Mutating a minibinder against a Streptomyces HAD family hydrolase

The target, a HAD family hydrolase or one domain of it, from an unclassified Streptomyces: MSDTVAPITPITAKTRQVPRRAAFFDVGGTLVRRALWNEPGLAAYVRHAVAGDLMVLVSSSPLPVVAPLAARLGADEMLTCMRGRGKGYAARTLMREYGFDPADCSAYADEAADLALLTEVGNPVVVGDDPVLLRRARRSTWPVLGDD

The starting 94-residue minibinder: MKIKISKIFRKVIKYFSEKGSDPPEDFAELFRLYEKHFKELKKKEPDLSDEEIEEKLSEFFFKEFLYLARKIAGKLSKEDIDEITEIIVDVLLE

Predicted starting complex, target first:
């Protein structure tokens, strides 16, 4: 028996709308914790996707690790092998390439090392309980997921 | 987590039906296309279970579902976006 699936009849890409803003989601700790979905992060991801945002996964992991998750989530873009300030630079570059206004874009992350990503967008959201991020969220009035 | 895309389609169609609306035409058409490919793959791979067939098709059709939602996002109310989101999340977490 062949292991390949028969080709699906193409659904034309020409009917697809171009998003007007991006939502950046860090993967570890934001979308997935210990191989399980982080439900608040997943719900935020799906809401942005249904609302029509460009869905971008951001990760320090290499492409082969991230790609299966991106396929399952229907993500549009992956920024892989990115750490710390590199995540911020990659997000800024992507927003510039698409011509997006950073003020309209969102970012979700859970660690202090991701502060550079969160500061690149107009709608940053802290996930979880990292003390550095929580302090910044209080000072800057950033929303926190999983905080009732 | 496996994506039960057929359950997403049926629940979205049911949501619009219950509020007295037709689903956007493109959702019904995408679901019919899914059903067509399901039947074709079942014929070609008779040893696969229905769950295995759905798993093979689900990533493609979920991405197409999200592209369709994006295409019509300006026509969806906040309630529509919230309910479609809840349907998808519930199915993904099952």
């Amino acid at each position: 028996m062949s292991d390949t699936v028969a080709p699906i009849t193409p659904i034309t890409a020409k009917t697809r709308q171009v998003p007007r803003r991006a939502a950046f989601f860090d993967v570890g700790g934001t979308l997935v914790r210990r191989a399980l979905w982080n439900e608040p992060g997943l719900a935020a991801y799906v809401r942005h996707a249904v609302a029509g945002d460009l869905m971008v996964l951001v990760s320090s992991s290499p492409l082969p690790v991230v790609a299966p998750l991106a396929a399952r989530l229907g993500a549009d873009e992956m920024l892989t092998c990115m750490r710390g300030r590199g995540k911020g630079y990659a997000a800024r570059t992507l927003m510039r390439e698409y011509g997006f206004d950073p003020a309209d874009c969102s970012a979700y992350a859970d660690e202090a090392a991701d502060l550079a990503l969160l500061t690149e967008v107009g709608n940053p959201v802290v996930v979880g309980d990292d003390p550095v991020l929580l302090r910044r969220a209080r000072r800057s009035t950033w929303p926190v997921l999983g905080d009732d | 987590m496996k994506i039960k895309i057929s359950k997403i389609f049926r629940k979205v169609i049911k949501y619009f039906s219950e509020k007295g609306s037709d689903p956007p035409e493109d959702f019904a058409e995408l679901f019919r296309l899914y059903e067509k490919h399901f039947k074709e793959l079942k014929k070609k791979e008779p040893d696969l279970s229905d769950e295995e067939i759905e798993e093979k098709l689900s990533e493609f059709f979920f991405k197409e579902f999200l592209y369709l939602a994006r295409k019509i996002a300006g026509k969806l109310s906040k309630e529509d976006i919230d309910e479609i989101t809840e349907i998808i999340v519930d199915v993904l977490l099952e």

The site combines the target's helix around Val46, Arg47 and Val50, the segment from Ala71 to Asp76, and an N-terminal stretch including Ile8, Ile11 and Arg16. The binder meets it mainly with its third and fourth helices. All structures here are computed, as is every judgment of whether binding rises, falls or holds.

The first variant combines A69V and R70I on the third helix. Ala69 rests on the target's Val50, while Arg70 hydrogen-bonds to the target backbone at Gly52 and Asp53 and pairs with Asp76. The variant comes out far behind in the prediction. Val69 still meets Val50, but Ile70 offers only packing, so losing the arginine's polar network is the likely cost.

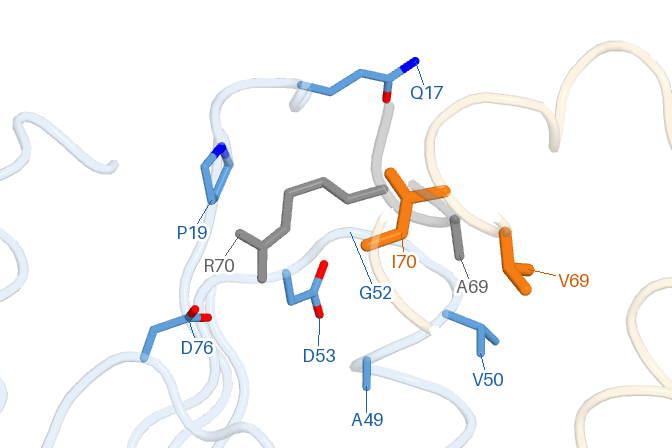
R70I and A69V near target Val50, Gly52, Asp53 and Asp76, with old side chains gray, new ones orange and target residues blue. Only one of the repeated predictions is pictured each time, with dashes for its possible hydrogen bonds; some don't hold up in repeat predictions, and the text doesn't count them.

E64Y and A69E replace a glutamate that touches target Ile11 and pairs with Arg16, and the alanine against Val50. The prediction puts this far behind, with no reliable placement on the target. Removing a salt bridge and pressing a charge against valine could each be responsible.

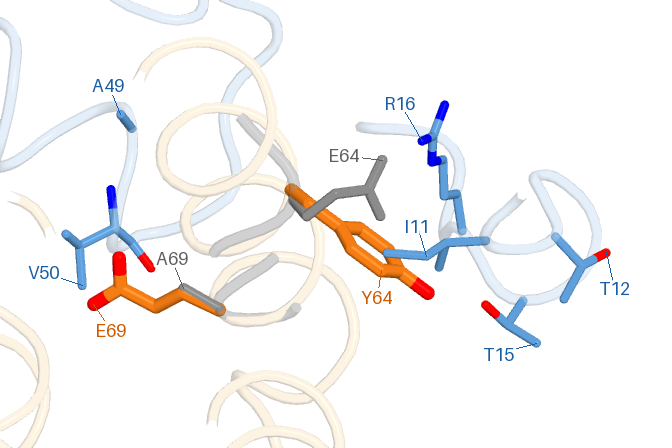
E64Y and A69E overlaid on the earlier pose, near target Ile11, Arg16 and Val50.

K44Y and F61Q change fringe residues: Lys44 grazes target Ala6, and Phe61 brushes Ile8 and Ile11. This pair falls far behind and yields no trustworthy complex. Such light contacts do not explain that, though Phe61 may support the binder's own fold.

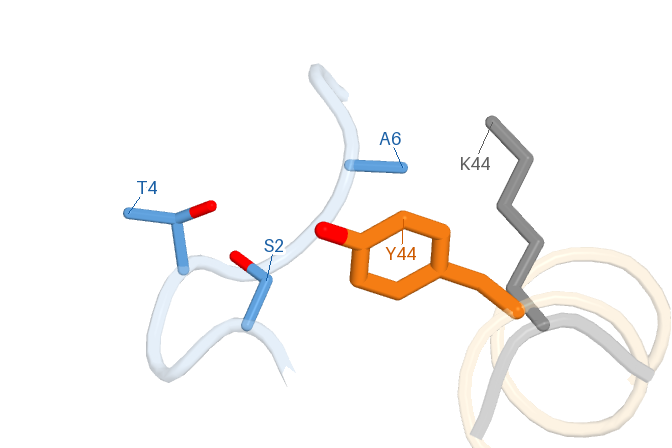
K44Y overlaid on the earlier pose, near target Thr4 and Ala6.

F60M and F61I alter that same phenylalanine and its neighbor, which lies against target Ile8. The result is far behind in the prediction, with the binding mode unresolved. Both replacements are hydrophobic, so aromatic size or shape may matter here.

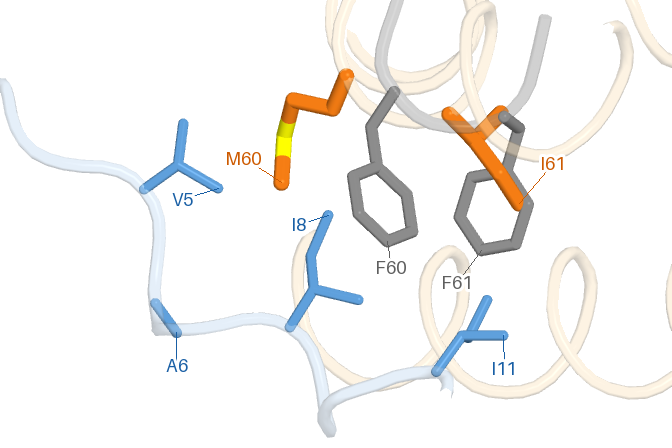
F60M and F61I overlaid on the earlier pose, near target Ile8 and Ile11.

Next come E59N and V91I. Glu59 sits against target Ala71 and forms a salt bridge to Arg72, while Val91 makes no lasting target contact. The variant comes out ahead and becomes the working design. Asn59 keeps the packing and hydrogen-bonds to Arg72, which binder Glu55 engages with a salt bridge, so a second acid may be unnecessary. Ile91 stays off the interface but could contribute indirectly.

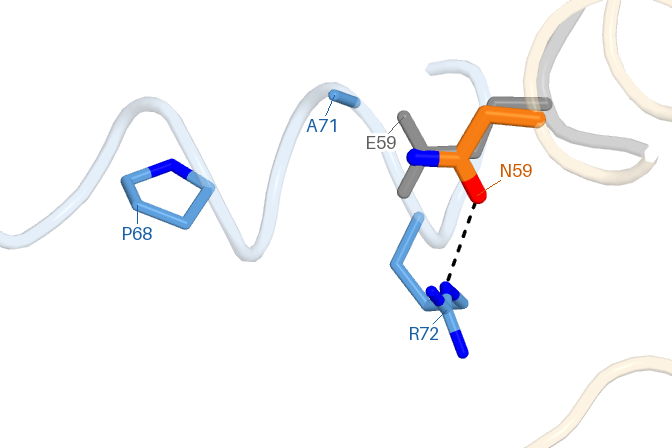
E59N beside target Ala71 and Arg72.

K2F and L66G replace a lysine that skims target Arg72 and a third-helix leucine resting on Ala49. They land far behind the working design, and no dependable pose emerges. Glycine removes the leucine's packing and tends to loosen helices, making it the likelier culprit.

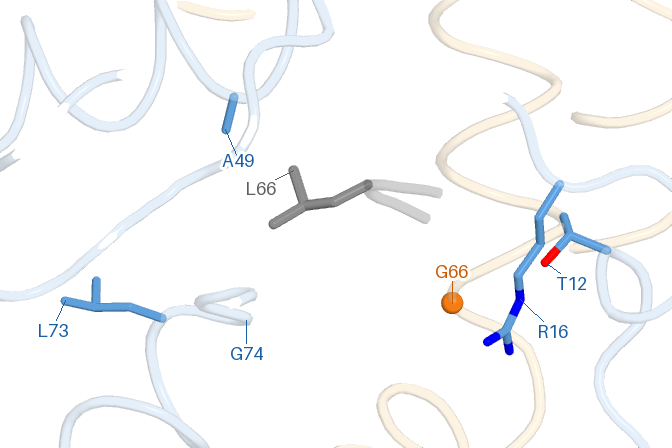
L66G overlaid on the earlier pose, near target Ala49 and Leu73.

E29S and L30W change second-helix residues that both contact target Ile11. The prediction places them far behind. Ser29 loses the contact, Trp30 hardly reaches Ile11, and the polar bonds to target Arg72 disappear too. Tryptophan may fit this spot poorly enough to shift the binder.

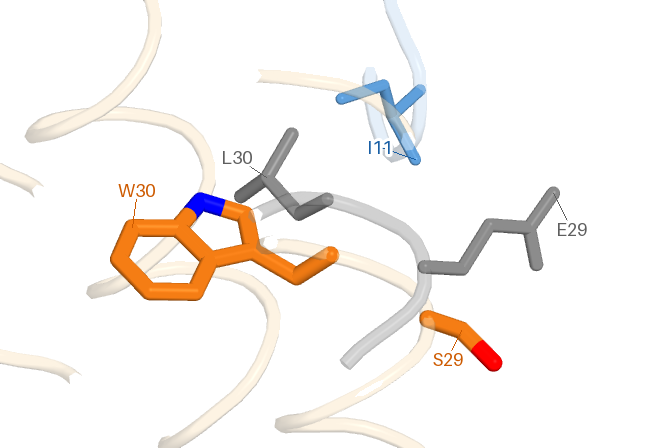
L30W and E29S beside target Ile11.

E55L and F62R remove the salt bridge to target Arg72 and the ring against Leu73. This variant comes out about level, and the working design stays. The binder is modelled in a different pose, however, with Leu55 on target Cys81 and Met82, and Arg62 paired with Glu77 and touching Met78. The tie therefore does not show that the original site tolerates these mutations.

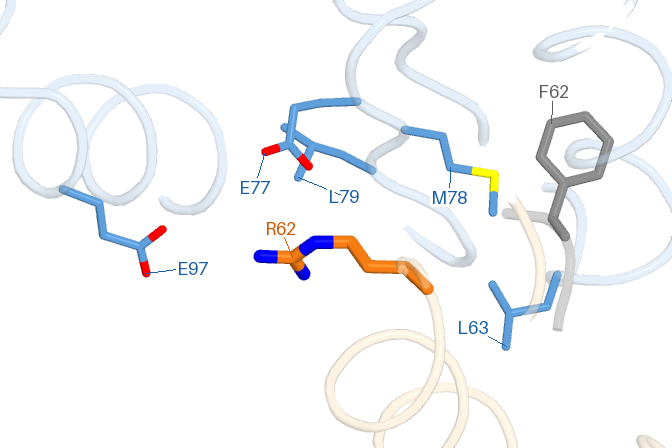
F62R near target Glu77 and Met78, with the old binder overlaid on the new pose.

L68D and D82V replace a leucine touching target Thr12 and an aspartate paired with Arg47. The variant comes out behind. Neither new residue holds a target contact, and some packing on target Val5, Ile8 and Ile11 is lost. Each swap seems to give its partner the less suitable chemistry.

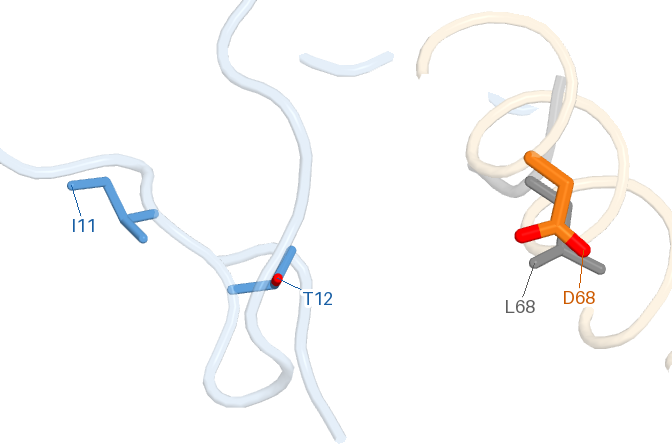
L68D near target Ile11 and Thr12.

I84V and L92M alter fourth-helix residues lying on target Val50 and Leu42, respectively. The prediction puts the pair ahead, and both are carried into the working design. Val84 retains Val50, Met92 reaches Trp37 as well as Leu42, and binder Met1 gains target Val32. Flexible methionine may fill this hydrophobic patch better, though the two mutations cannot be separated.

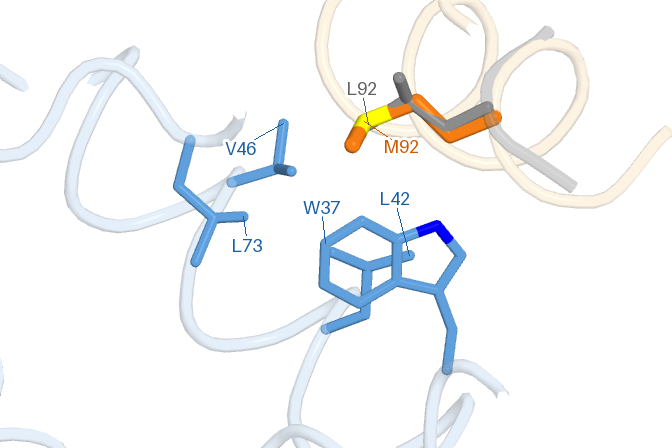
L92M among target Trp37, Leu42, Val46 and Leu73.

F27Y and I81K change a phenylalanine with no regular target contact and an isoleucine spanning target Arg47, Val50 and Ala51. This combination falls behind. Tyr27 remains off the interface, Lys81 keeps only Val50, and the salt bridges to target Arg47 and Arg16 are lost. Added positive charge near Arg47 is a plausible cause.

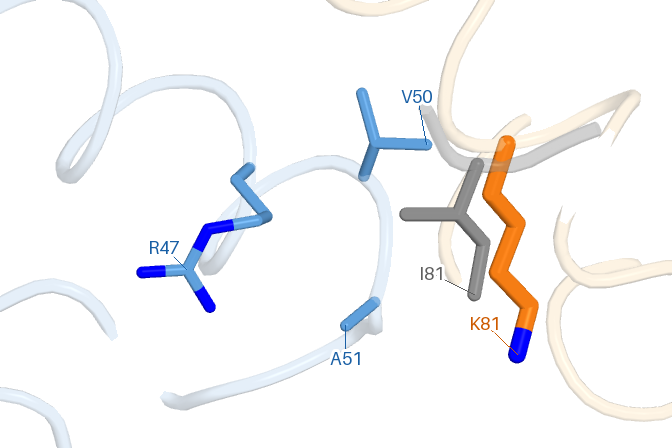
I81K beside target Arg47, Val50 and Ala51.

A69G and A73E replace alanines that now graze target Val50 and rest on Ala51, respectively. They come out far behind in the prediction. Glu73 finds a salt bridge to target Arg21, but binder Lys63 loses its hydrogen bond to the Ala75 backbone, and Lys71 leaves target Gln17. Glycine may weaken the helix, or glutamate may displace it.

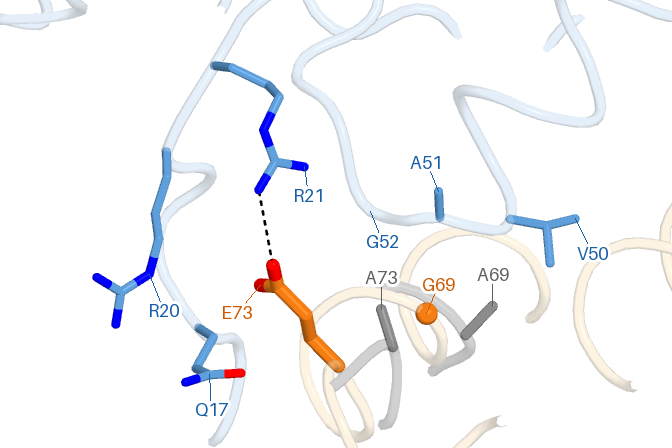
A73E and A69G near target Arg21, Val50 and Ala51.

Another variant pairs L66G with A73E, changing the residues on target Ala49 and Ala51. It too ends far behind. Gly66 makes no stable contact, and although Glu73 again reaches Arg21, a hydrogen bond to target Arg72 and the salt bridge to Arg16 vanish. The new ion pair appears insufficient, but with a helical glycine alongside it both times, its own effect is unknown.

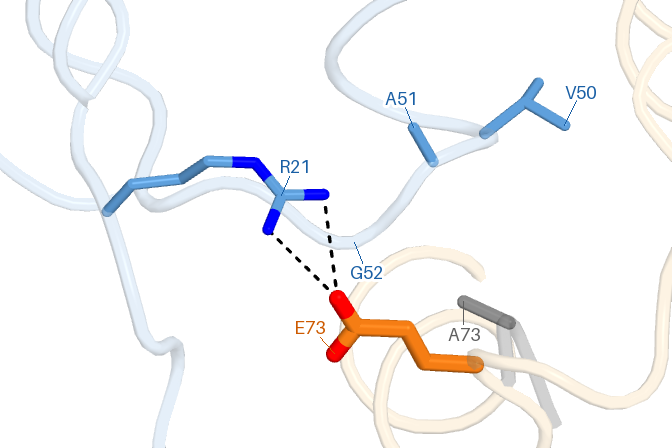
A73E near target Arg21 and Ala51.

E55I and I81K replace the acid paired with target Arg72 and the isoleucine over Arg47, Val50 and Ala51. The prediction has this variant behind. Ile55 leaves the target, Lys81 again holds only Val50, and binder Asp82 loses Arg47. Weaker charge pairing at both arginines probably outweighs a new backbone hydrogen bond from Met92 to target Trp37.

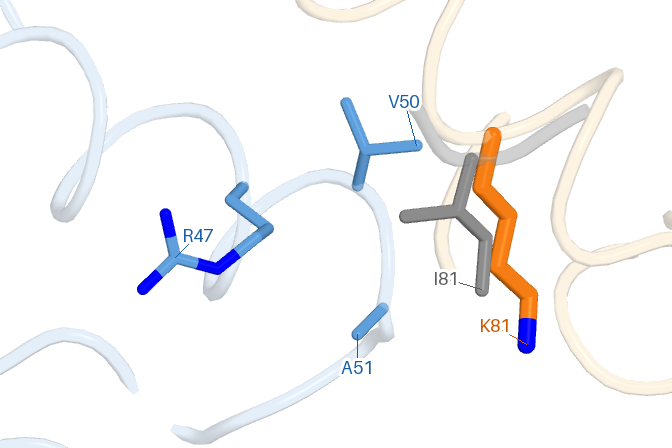
I81K near target Arg47, Val50 and Ala51.

S6A and K78E change a serine away from the interface and a lysine close to the like charge of target Arg47. The variant comes out about even and is not kept. Ala6 remains clear of the target, while Glu78 forms a salt bridge to Arg47, perhaps too exposed to solvent to add much.

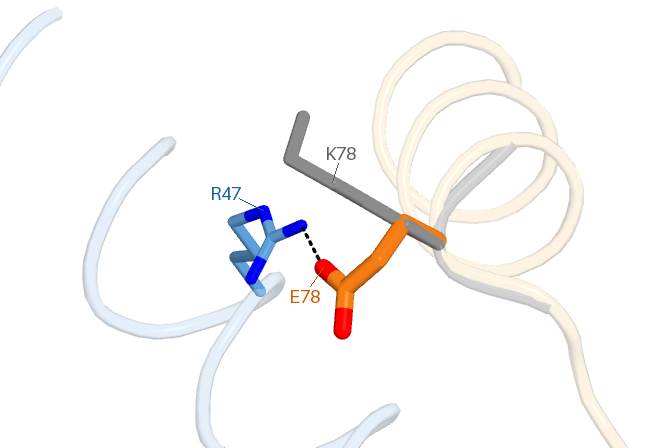
K78E beside target Arg47.

K78E is then combined with I81K, changing both the lysine near target Arg47 and the isoleucine that packs against it. The prediction is essentially level, leaving the working design unchanged. Glu78 pairs with Arg47, and this time Lys81 keeps Arg47, Val50 and Ala51. The nearby acid plausibly offsets the lysine's charge, letting its aliphatic stem pack as isoleucine does.

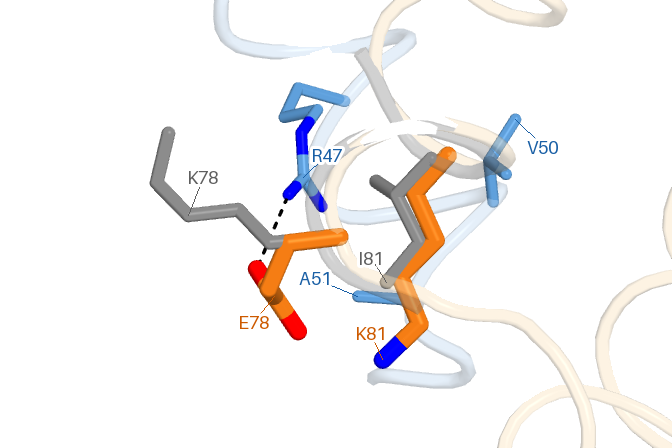
I81K and K78E beside target Arg47, Val50 and Ala51.

The best design carries E59N, I84V, V91I and L92M. It comes out far ahead of the start in the prediction, with a confidently modelled interface.

Its sequence: MKIKISKIFRKVIKYFSEKGSDPPEDFAELFRLYEKHFKELKKKEPDLSDEEIEEKLSNFFFKEFLYLARKIAGKLSKEDIDEVTEIIVDIMLE

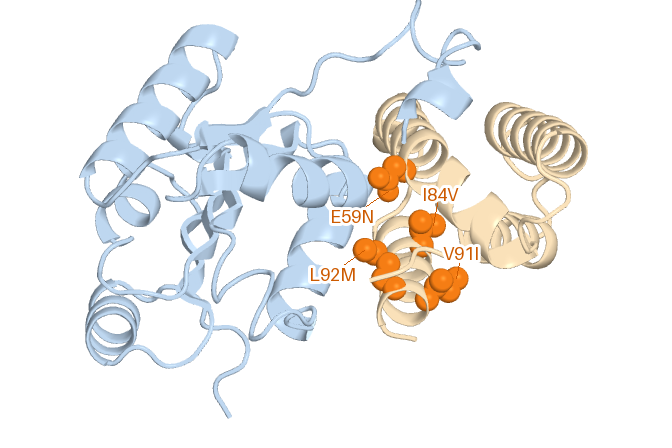
The final complex, with the target pale blue, the binder pale orange and side chains that differ from the start as orange spheres.

For this target, the predictions favor a hydrophobic fourth-helix face, with binder Ile81, Val84, Thr85, Ile88, Val89, Met92 and Leu93 covering the target from Trp37 to Ala51. They also favor keeping binder Leu30 on target Ile11, Phe60 and Phe61 on Ile8, Leu66 on Ala49, and small alanines at binder positions 69 and 73.

Around that packing, they favor matched polar partners: binder Arg70 for target Asp76 and the Asp53 backbone, Glu64 for Arg16, Asp82 for Arg47, and Glu55 with Asn59 for Arg72. They disfavor glycine in the third helix, trading these polar partners for hydrophobic residues, and adding positive charge near Arg47 without a balancing acid. An extra salt bridge does not guarantee better predicted binding, and because mutations came in pairs, each single-position preference remains an inference.